Client: This site on a cyanobacterial DUF433 domain-containing protein mixes exposed aromatic and aliphatic side chains with charges of both signs. How can a minibinder cover the greasy parts while satisfying the polar ones?

The target is: MTYRQGASGQPVAVISGTGIRVQTIAIAAYRWGLSPEQLAQEYGLIETQLSDALGFYRMYQTQIDRAIATEEAIELAYCQYLQLKKKDS

The starting binder is: HMSPSERPRELRRRISVRRVLWLLEDTPEEDIEETLRRYLRENPEEVEMVIFITLSFVKLGLLSRETISILDNVLAPSQRKLFEEIRAFVFQ

Computed backbone of the complex, before any changes:
């Protein structure tokens, strides 16, 4: 894994040699239920990259889950905005 | 269970949101204007989502308040009403 500076200045773990963040793989695997085969196809990754990313996630789960929660809060707010806009139309 | 056709469509939407979130998280602040212009040129149908996410970053302190003016300058005059509606919602 390598790290990239996030907008808040906190490091974001990425899969070495890719632009793909560890939390992206964790969300797809554990929140969206993608199989390892689907993850490999969707993100262009091989099995060792996926297992390394998920292992890294488990090791730093609390920190990564905090970053995921911030992103999920923004996504939820956007969905709520869209729902409210639809009703006002 | 969602149908297989419905599951891929919902997944693509969630991936698109994450793509914009990640783009903004990884762009140095001095490059934000160029990055927004390029992304919106390539993805004009996502303008509403891009406005919302960018302003959310400003509200949370992840981007400076100058980003509001930058975003206004990037958008076309026809998009000003949408920009102001989203700004009002995010900063209320």
């Amino acid at each position: 894994m390598t790290y990239r500076q996030g907008a808040s200045g906190q490091p974001v773990a990425v899969i070495s040699g890719t632009g793909i963040r560890v939390q992206t793989i964790a969300i797809a695997a554990y929140r969206w239920g993608l199989s390892p085969e689907q993850l490999a196809q969707e993100y262009g990754l091989i099995e060792t990259q996926l297992s390394d990313a998920l292992g890294f996630y488990r090791m730093y789960q609390t920190q990564i889950d905090r970053a995921i929660a911030t992103e999920e809060a923004i996504e939820l707010a956007y969905c709520q905005y869209l729902q409210l806009k639809k009703k006002d139309s | 269970h969602m149908s297989p056709s419905e599951r891929p469509r919902e997944l693509r939407r969630r991936i698109s949101v994450r793509r914009v979130l990640w783009l903004l998280e990884d762009t140095p602040e001095e490059d934000i204007e160029e990055t927004l212009r390029r992304y919106l040129r390539e993805n004009p149908e996502e303008v509403e989502m891009v406005i919302f996410i960018t302003l959310s970053f400003v509200k949370l302190g992840l981007l400076s308040r100058e980003t509001i003016s930058i975003l206004d300058n990037v958008l076309a005059p026809s998009q000003r009403k949408l920009f102001e509606e989203i700004r009002a919602f995010v900063f209320q």

Consultant: The structures here are computed, and every change in binding is a prediction rather than a measurement. Binder helix 1 runs past target Trp32, Arg21, Glu71 and Glu75, while helices 3 and 5 cover the stretch from target Ile74 to Lys85. Each design edits the binder and is compared with the reference, the best so far, initially the starting sequence.

Client: Binder Phe89, in helix 5, rests against target Tyr81 and Leu84. What does Phe89→Asp do?

Consultant: The design performs about like the reference in silico. Aspartate keeps the contact with target Tyr81 and gives up Leu84, which suggests the ring contributes little.

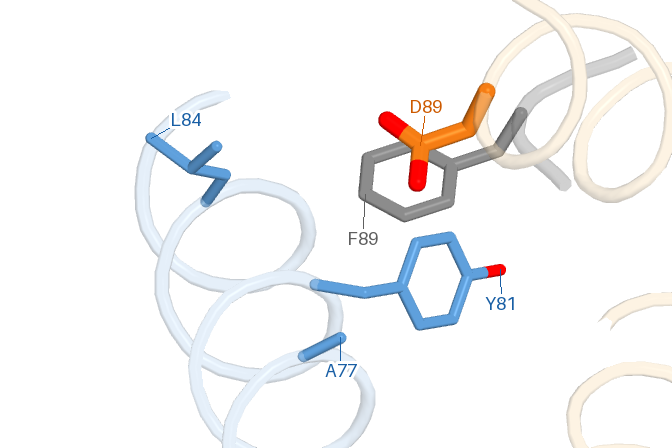
Phe89→Asp near target Ala77, Tyr81 and Leu84, with the old side chain gray, the new one orange and target residues blue. These views use one predicted model apiece and draw its polar contacts as dashes; some don't hold up in repeat predictions, and the text doesn't count them.

Client: And Phe89→Met, putting a flexible hydrophobic chain in place of that ring?

Consultant: It is expected to bind about as well as the reference. Methionine also touches only target Tyr81, so greasiness brings no evident advantage over aspartate.

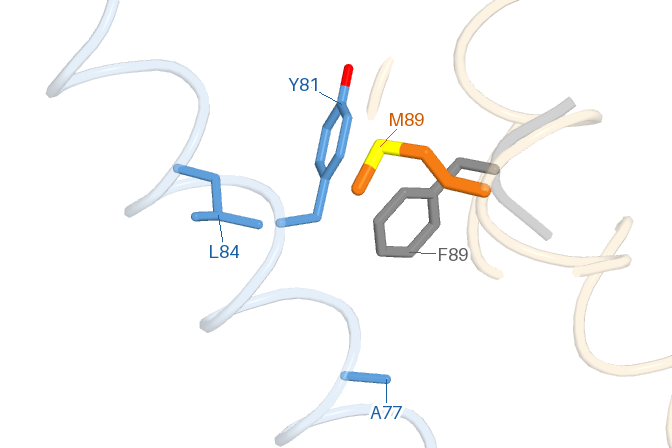
Phe89→Met beside target Ala77, Tyr81 and Leu84.

Client: What about Phe89→Val, a short, branched replacement at the same spot?

Consultant: Again there is no clear predicted change. Valine meets target Tyr81 and misses Leu84. With such different side chains tolerated, the position seems peripheral, and Phe89 stays.

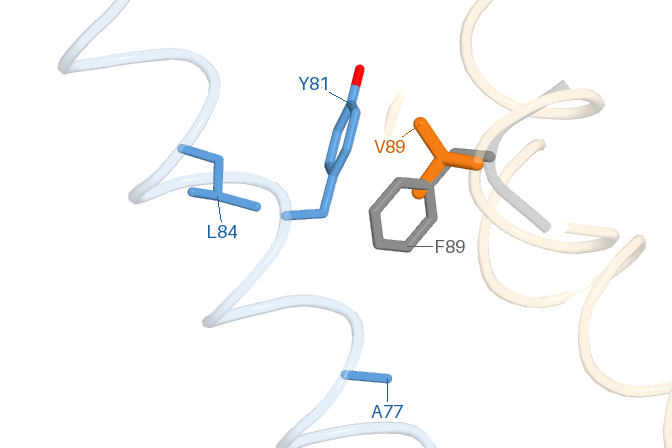
Phe89→Val with target Ala77, Tyr81 and Leu84.

Client: Take Ile15→Leu + Glu25→Asn + Phe52→Val. In helix 1, Ile15 touches target Trp32 and Glu42, and Glu25 pairs with target Arg21. In helix 3, Phe52 covers target Ala77, Tyr78 and Tyr81.

Consultant: This design underperforms in silico. Leu15 only grazes target Glu42 and Tyr43. Asn25 keeps a backbone hydrogen bond to target Ala7 but loses the salt bridge, and Val52 no longer reaches target Ala77. Binder Arg18 also loses its pairing with target Glu71. Any of these losses could be responsible.

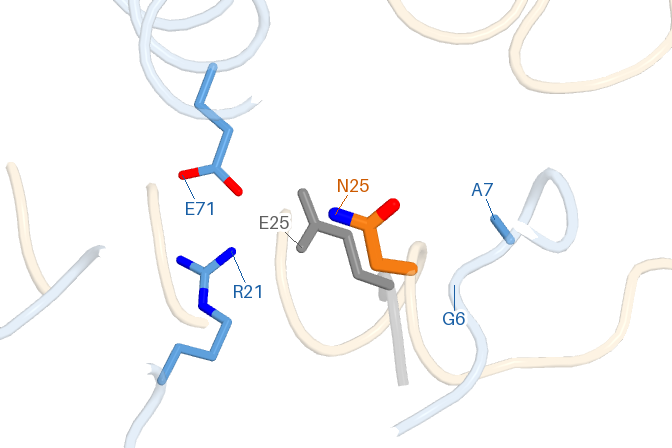
Glu25→Asn among target Gly6, Ala7, Arg21 and Glu71.

Client: How about Arg14→Lys + Ile15→Val + Glu48→Val? Arg14, like Ile15, leans on target Trp32. Glu48, in helix 3, hydrogen-bonds to target Tyr81 and pairs with target Lys85.

Consultant: Predicted binding is essentially unchanged, so the reference stands. Lys14 makes only glancing contact, Val15 has no lasting partner, and Val48 lies against target Tyr81 without the polar bonds. Those interactions may be dispensable, though the edits could also offset one another.

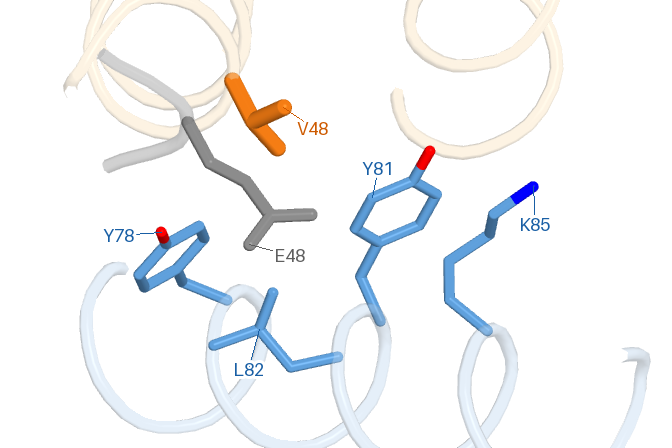
Glu48→Val near target Tyr78, Tyr81, Leu82 and Lys85.

Client: Binder Trp22, in helix 1, lies against target Arg4, Gly19 and Arg21. What happens with Trp22→Glu?

Consultant: It outperforms the reference in silico and takes its place. Glu22 sits against target Arg21 and hydrogen-bonds to target Thr24. A carboxylate plausibly suits this arginine-lined, polar patch better than a bulky indole does.

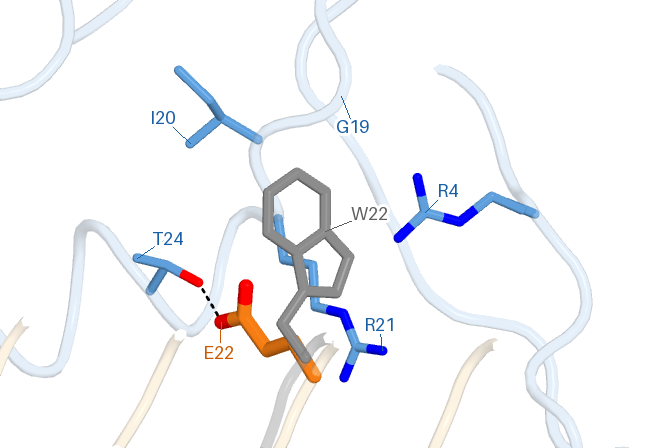
Trp22→Glu with target Arg4, Gly19, Arg21 and Thr24.

Client: With Glu22 in place, what of Arg19→Glu? That helix 1 arginine has no consistent contact with the target.

Consultant: The design is expected to be a weaker binder. Glu19 has no target partner either, but neighboring binder Arg18 loses its salt bridge to target Glu75. Reversing the charge may disturb the local electrostatics, although no direct contact accounts for it.

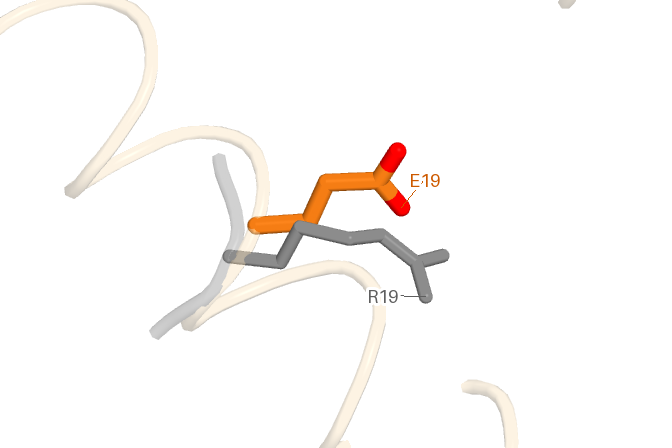
Arg19→Glu, with no target residue close enough to be drawn.

Client: Met2 sits in the binder's N-terminal loop, also without a regular target contact. What comes of Met2→Leu?

Consultant: It is level with the reference in silico and is not kept. Leucine finds no steady partner either, as might be expected for a conservative swap outside the interface.

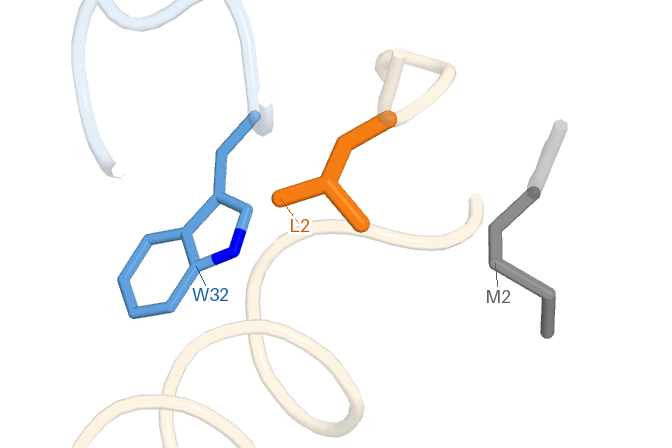
Met2→Leu and target Trp32, with the old binder laid onto the new pose.

Client: Consider Met2→Leu + Leu21→Phe + Phe52→Leu. Binder Leu21, in helix 1, touches target Glu71, Ile74 and Glu75, and Phe52 covers target Ala77, Tyr78 and Tyr81.

Consultant: That combination underperforms in silico. Leu2 stays unengaged, Phe21 meets target Thr70, Glu71 and Ile74, and Leu52 keeps the ring's partners. Binder Arg18 loses its salt bridge to target Glu75, while binder Arg14 gains one. Met2→Leu is neutral alone, so suspicion falls on the other edits, which this design cannot separate.

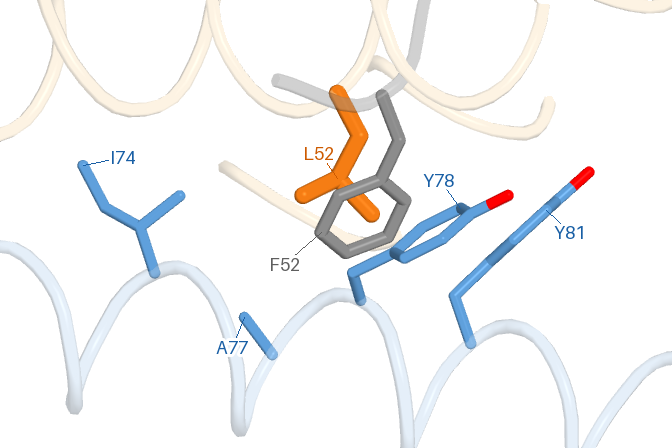
Phe52→Leu against target Ile74, Ala77, Tyr78 and Tyr81.

Client: What about Arg14→Tyr + Glu25→Tyr + Glu48→Val? Arg14 rests on target Trp32, while Glu25 and Glu48 form salt bridges with target Arg21 and Lys85, respectively.

Consultant: A much weaker binder is expected. Tyr14 touches target Trp32 and Glu75, Tyr25 lies against target Glu71, and Val48 against target Tyr81. Both salt bridges go, and binder Ile15 comes away from target Trp32 and Glu42. Val48 is tolerated in an earlier combination, so the tyrosines are the likelier cause, though neither is isolated.

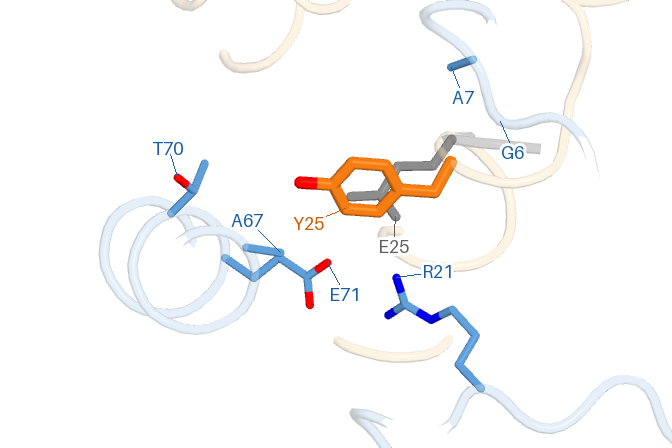
Glu25→Tyr near target Ala7, Arg21, Thr70 and Glu71.

Client: And Met2→Leu + Leu21→Phe + Glu48→Leu? Met2 is free, Leu21 lies on target Glu71, Ile74 and Glu75, and Glu48 bonds to target Tyr81 and Lys85.

Consultant: This one is expected to be a stronger binder, and it becomes the reference with all three edits. Leu2 remains free. Phe21 spans target Ala7, Glu71 and Ile74, and Leu48 nestles against target Tyr78, Tyr81 and Leu82. Binder Arg12 also gains a salt bridge to target Glu42. Covering more hydrophobic surface may outweigh the exposed ion pair that Glu48 offers, but the credit cannot be divided between Phe21 and Leu48.

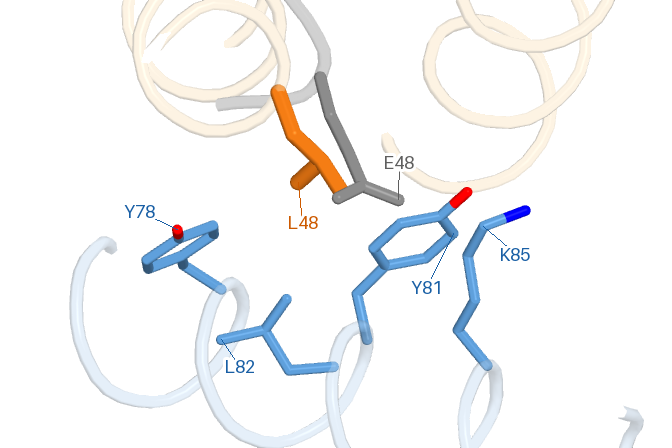
Glu48→Leu with target Tyr78, Tyr81, Leu82 and Lys85.

Client: From that reference, how does Arg14→Leu + Asp26→Gln + Glu85→Lys fare? Arg14 touches target Trp32. Asp26, in helix 1, pairs with target Arg4, and Glu85, in helix 5, with target Lys85.

Consultant: In silico, it underperforms. Leu14 still touches target Trp32 and Gln26 still touches target Arg4, but the binder's new Lys85 just brushes target Tyr81. Both acids' salt bridges are gone, and a positive charge replaces a negative one near a target lysine. Poorer charge matching is a reasonable explanation for the group.

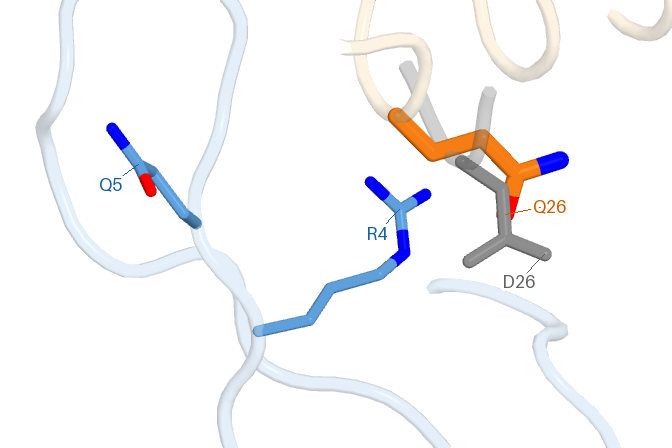
Asp26→Gln beside target Arg4 and Gln5.

Client: What does Phe52→Leu do alone, replacing the ring that lies on target Ala77, Tyr78 and Tyr81?

Consultant: It underperforms by a large margin in silico. Leucine touches the same residues, so the list of partners does not explain the drop. A broad, flat ring probably fills the space by the tyrosines better, which also fits the setbacks in the combinations carrying Val52 or Leu52. Farther away, binder Arg12 and Arg18 lose their salt bridges to target Glu42 and Glu75, hinting at a shifted pose.

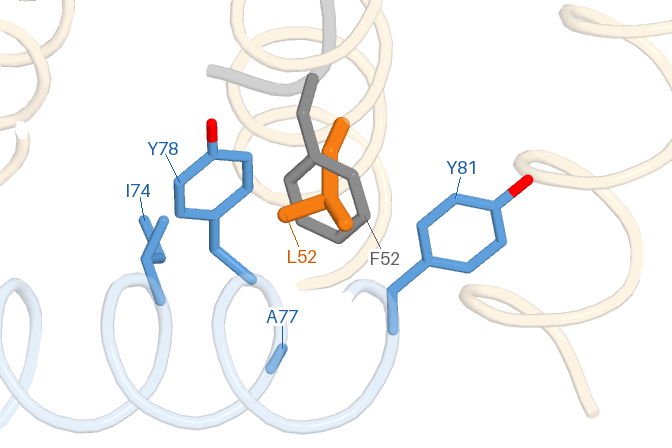
Phe52→Leu amid target Ile74, Ala77, Tyr78 and Tyr81.

Client: Take Arg18→Lys + Phe21→Tyr + Phe89→Met. Arg18, in helix 1, touches target Thr24 and Trp32 and pairs with target Glu71 and Glu75. Phe21 meets target Ala7, Glu71 and Ile74, and Phe89 meets target Tyr81 and Leu84.

Consultant: The result is expected to be a far weaker binder. Lys18 keeps target Trp32 and Glu71 but loses Thr24 and Glu75. Tyr21 loses target Ala7, and Met89 loses target Leu84. Since Phe89→Met is neutral alone on the starting design, the helix 1 edits look responsible. Lysine may be unable to bridge the acids as arginine's forked tip does, or the tyrosine hydroxyl may fit poorly.

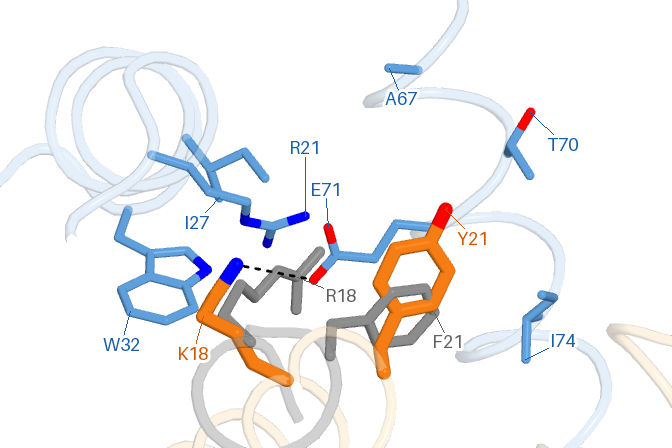
Arg18→Lys + Phe21→Tyr near target Arg21, Trp32, Glu71 and Ile74.

Client: What about Glu25→Gln + Leu48→Glu + Met49→Ala? Glu25 now pairs with target Arg4 and Arg21. Leu48 covers target Tyr78, Tyr81 and Leu82, and its neighbor Met49 rests on target Tyr78.

Consultant: This design badly underperforms in silico. Gln25 hydrogen-bonds to target Arg21 and Glu71 but cannot form salt bridges. Glu48 regains its bonds to target Tyr81 and Lys85 at the expense of Tyr78 and Leu82, while Ala49 still touches target Tyr78 with much less side chain. The added hydrogen bonds apparently fail to repay the lost charge and hydrophobic cover, though no single edit can be blamed.

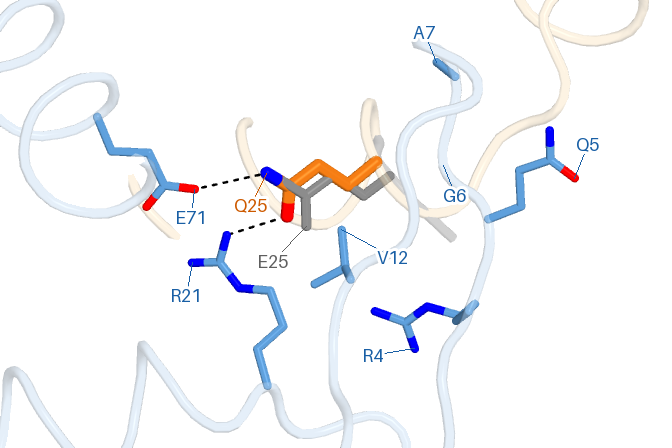
Glu25→Gln among target Arg4, Gly6, Ala7, Arg21 and Glu71.

Client: In this reference, binder Glu22 pairs with target Arg21 and hydrogen-bonds to target Thr24 and the Arg21 backbone. What happens with Glu22→Gly?

Consultant: It is expected to be a weaker binder. Glycine hardly reaches target Arg21, and the polar network disappears. This suggests that glutamate contributes something of its own beyond relieving tryptophan's bulk, although glycine may also loosen the helix.

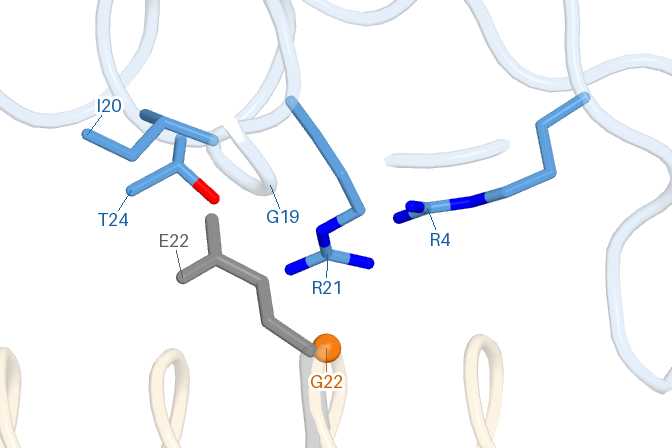
Glu22→Gly with target Arg4, Gly19, Arg21 and Thr24.

Client: Binder Ser16, in helix 1, has no steady target partner. How does Ser16→Asn turn out?

Consultant: It underperforms the reference in silico. Asparagine makes no lasting target contact either, so the interface offers no clear explanation. An effect on the binder's own helix is possible.

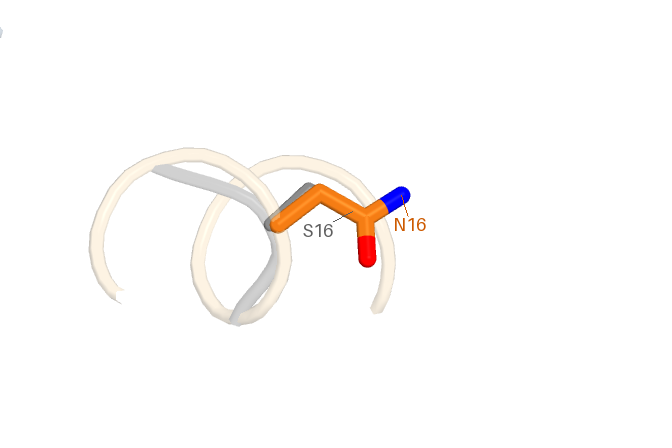
Ser16→Asn, with no target residue near enough to be shown.

Client: Which design is best overall?

Consultant: The one carrying Met2→Leu + Leu21→Phe + Trp22→Glu + Glu48→Leu. It is expected to be a much stronger binder than the start, and its interface is predicted with confidence.

Its sequence is: HLSPSERPRELRRRISVRRVFELLEDTPEEDIEETLRRYLRENPEEVLMVIFITLSFVKLGLLSRETISILDNVLAPSQRKLFEEIRAFVFQ

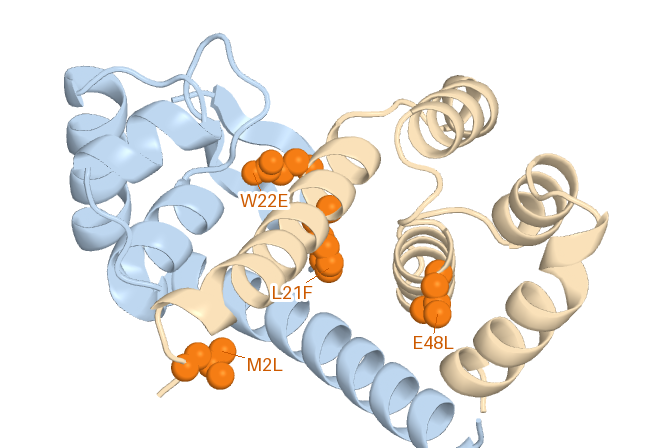
The whole final complex, with the target pale blue, the binder pale orange and the side chains that differ from the start as orange spheres.

Client: So what does this target want from a binder?

Consultant: The predictions favor acids facing its arginines and hydrophobic side chains along its tyrosine-bearing helix. The clearest cases, each supported by single edits, are binder Glu22 by target Arg21 and Thr24, and the ring of binder Phe52 on target Ala77, Tyr78 and Tyr81.

Combined edits add less certain preferences. On binder helix 1, these are Arg18 bridging target Glu71 and Glu75, Phe21 over target Ile74, and acids at 25 and 26 near target Arg4 and Arg21. On helix 3, Leu48 is favored against target Tyr78, Tyr81 and Leu82. Binder positions 2 and 89 appear tolerant.

The predictions argue against shrinking Phe52, placing tryptophan or glycine at 22, or removing the charges that pair across the interface on helix 1. They also disfavor Arg19→Glu and Ser16→Asn, so a binder position with no target contact is not necessarily free to change.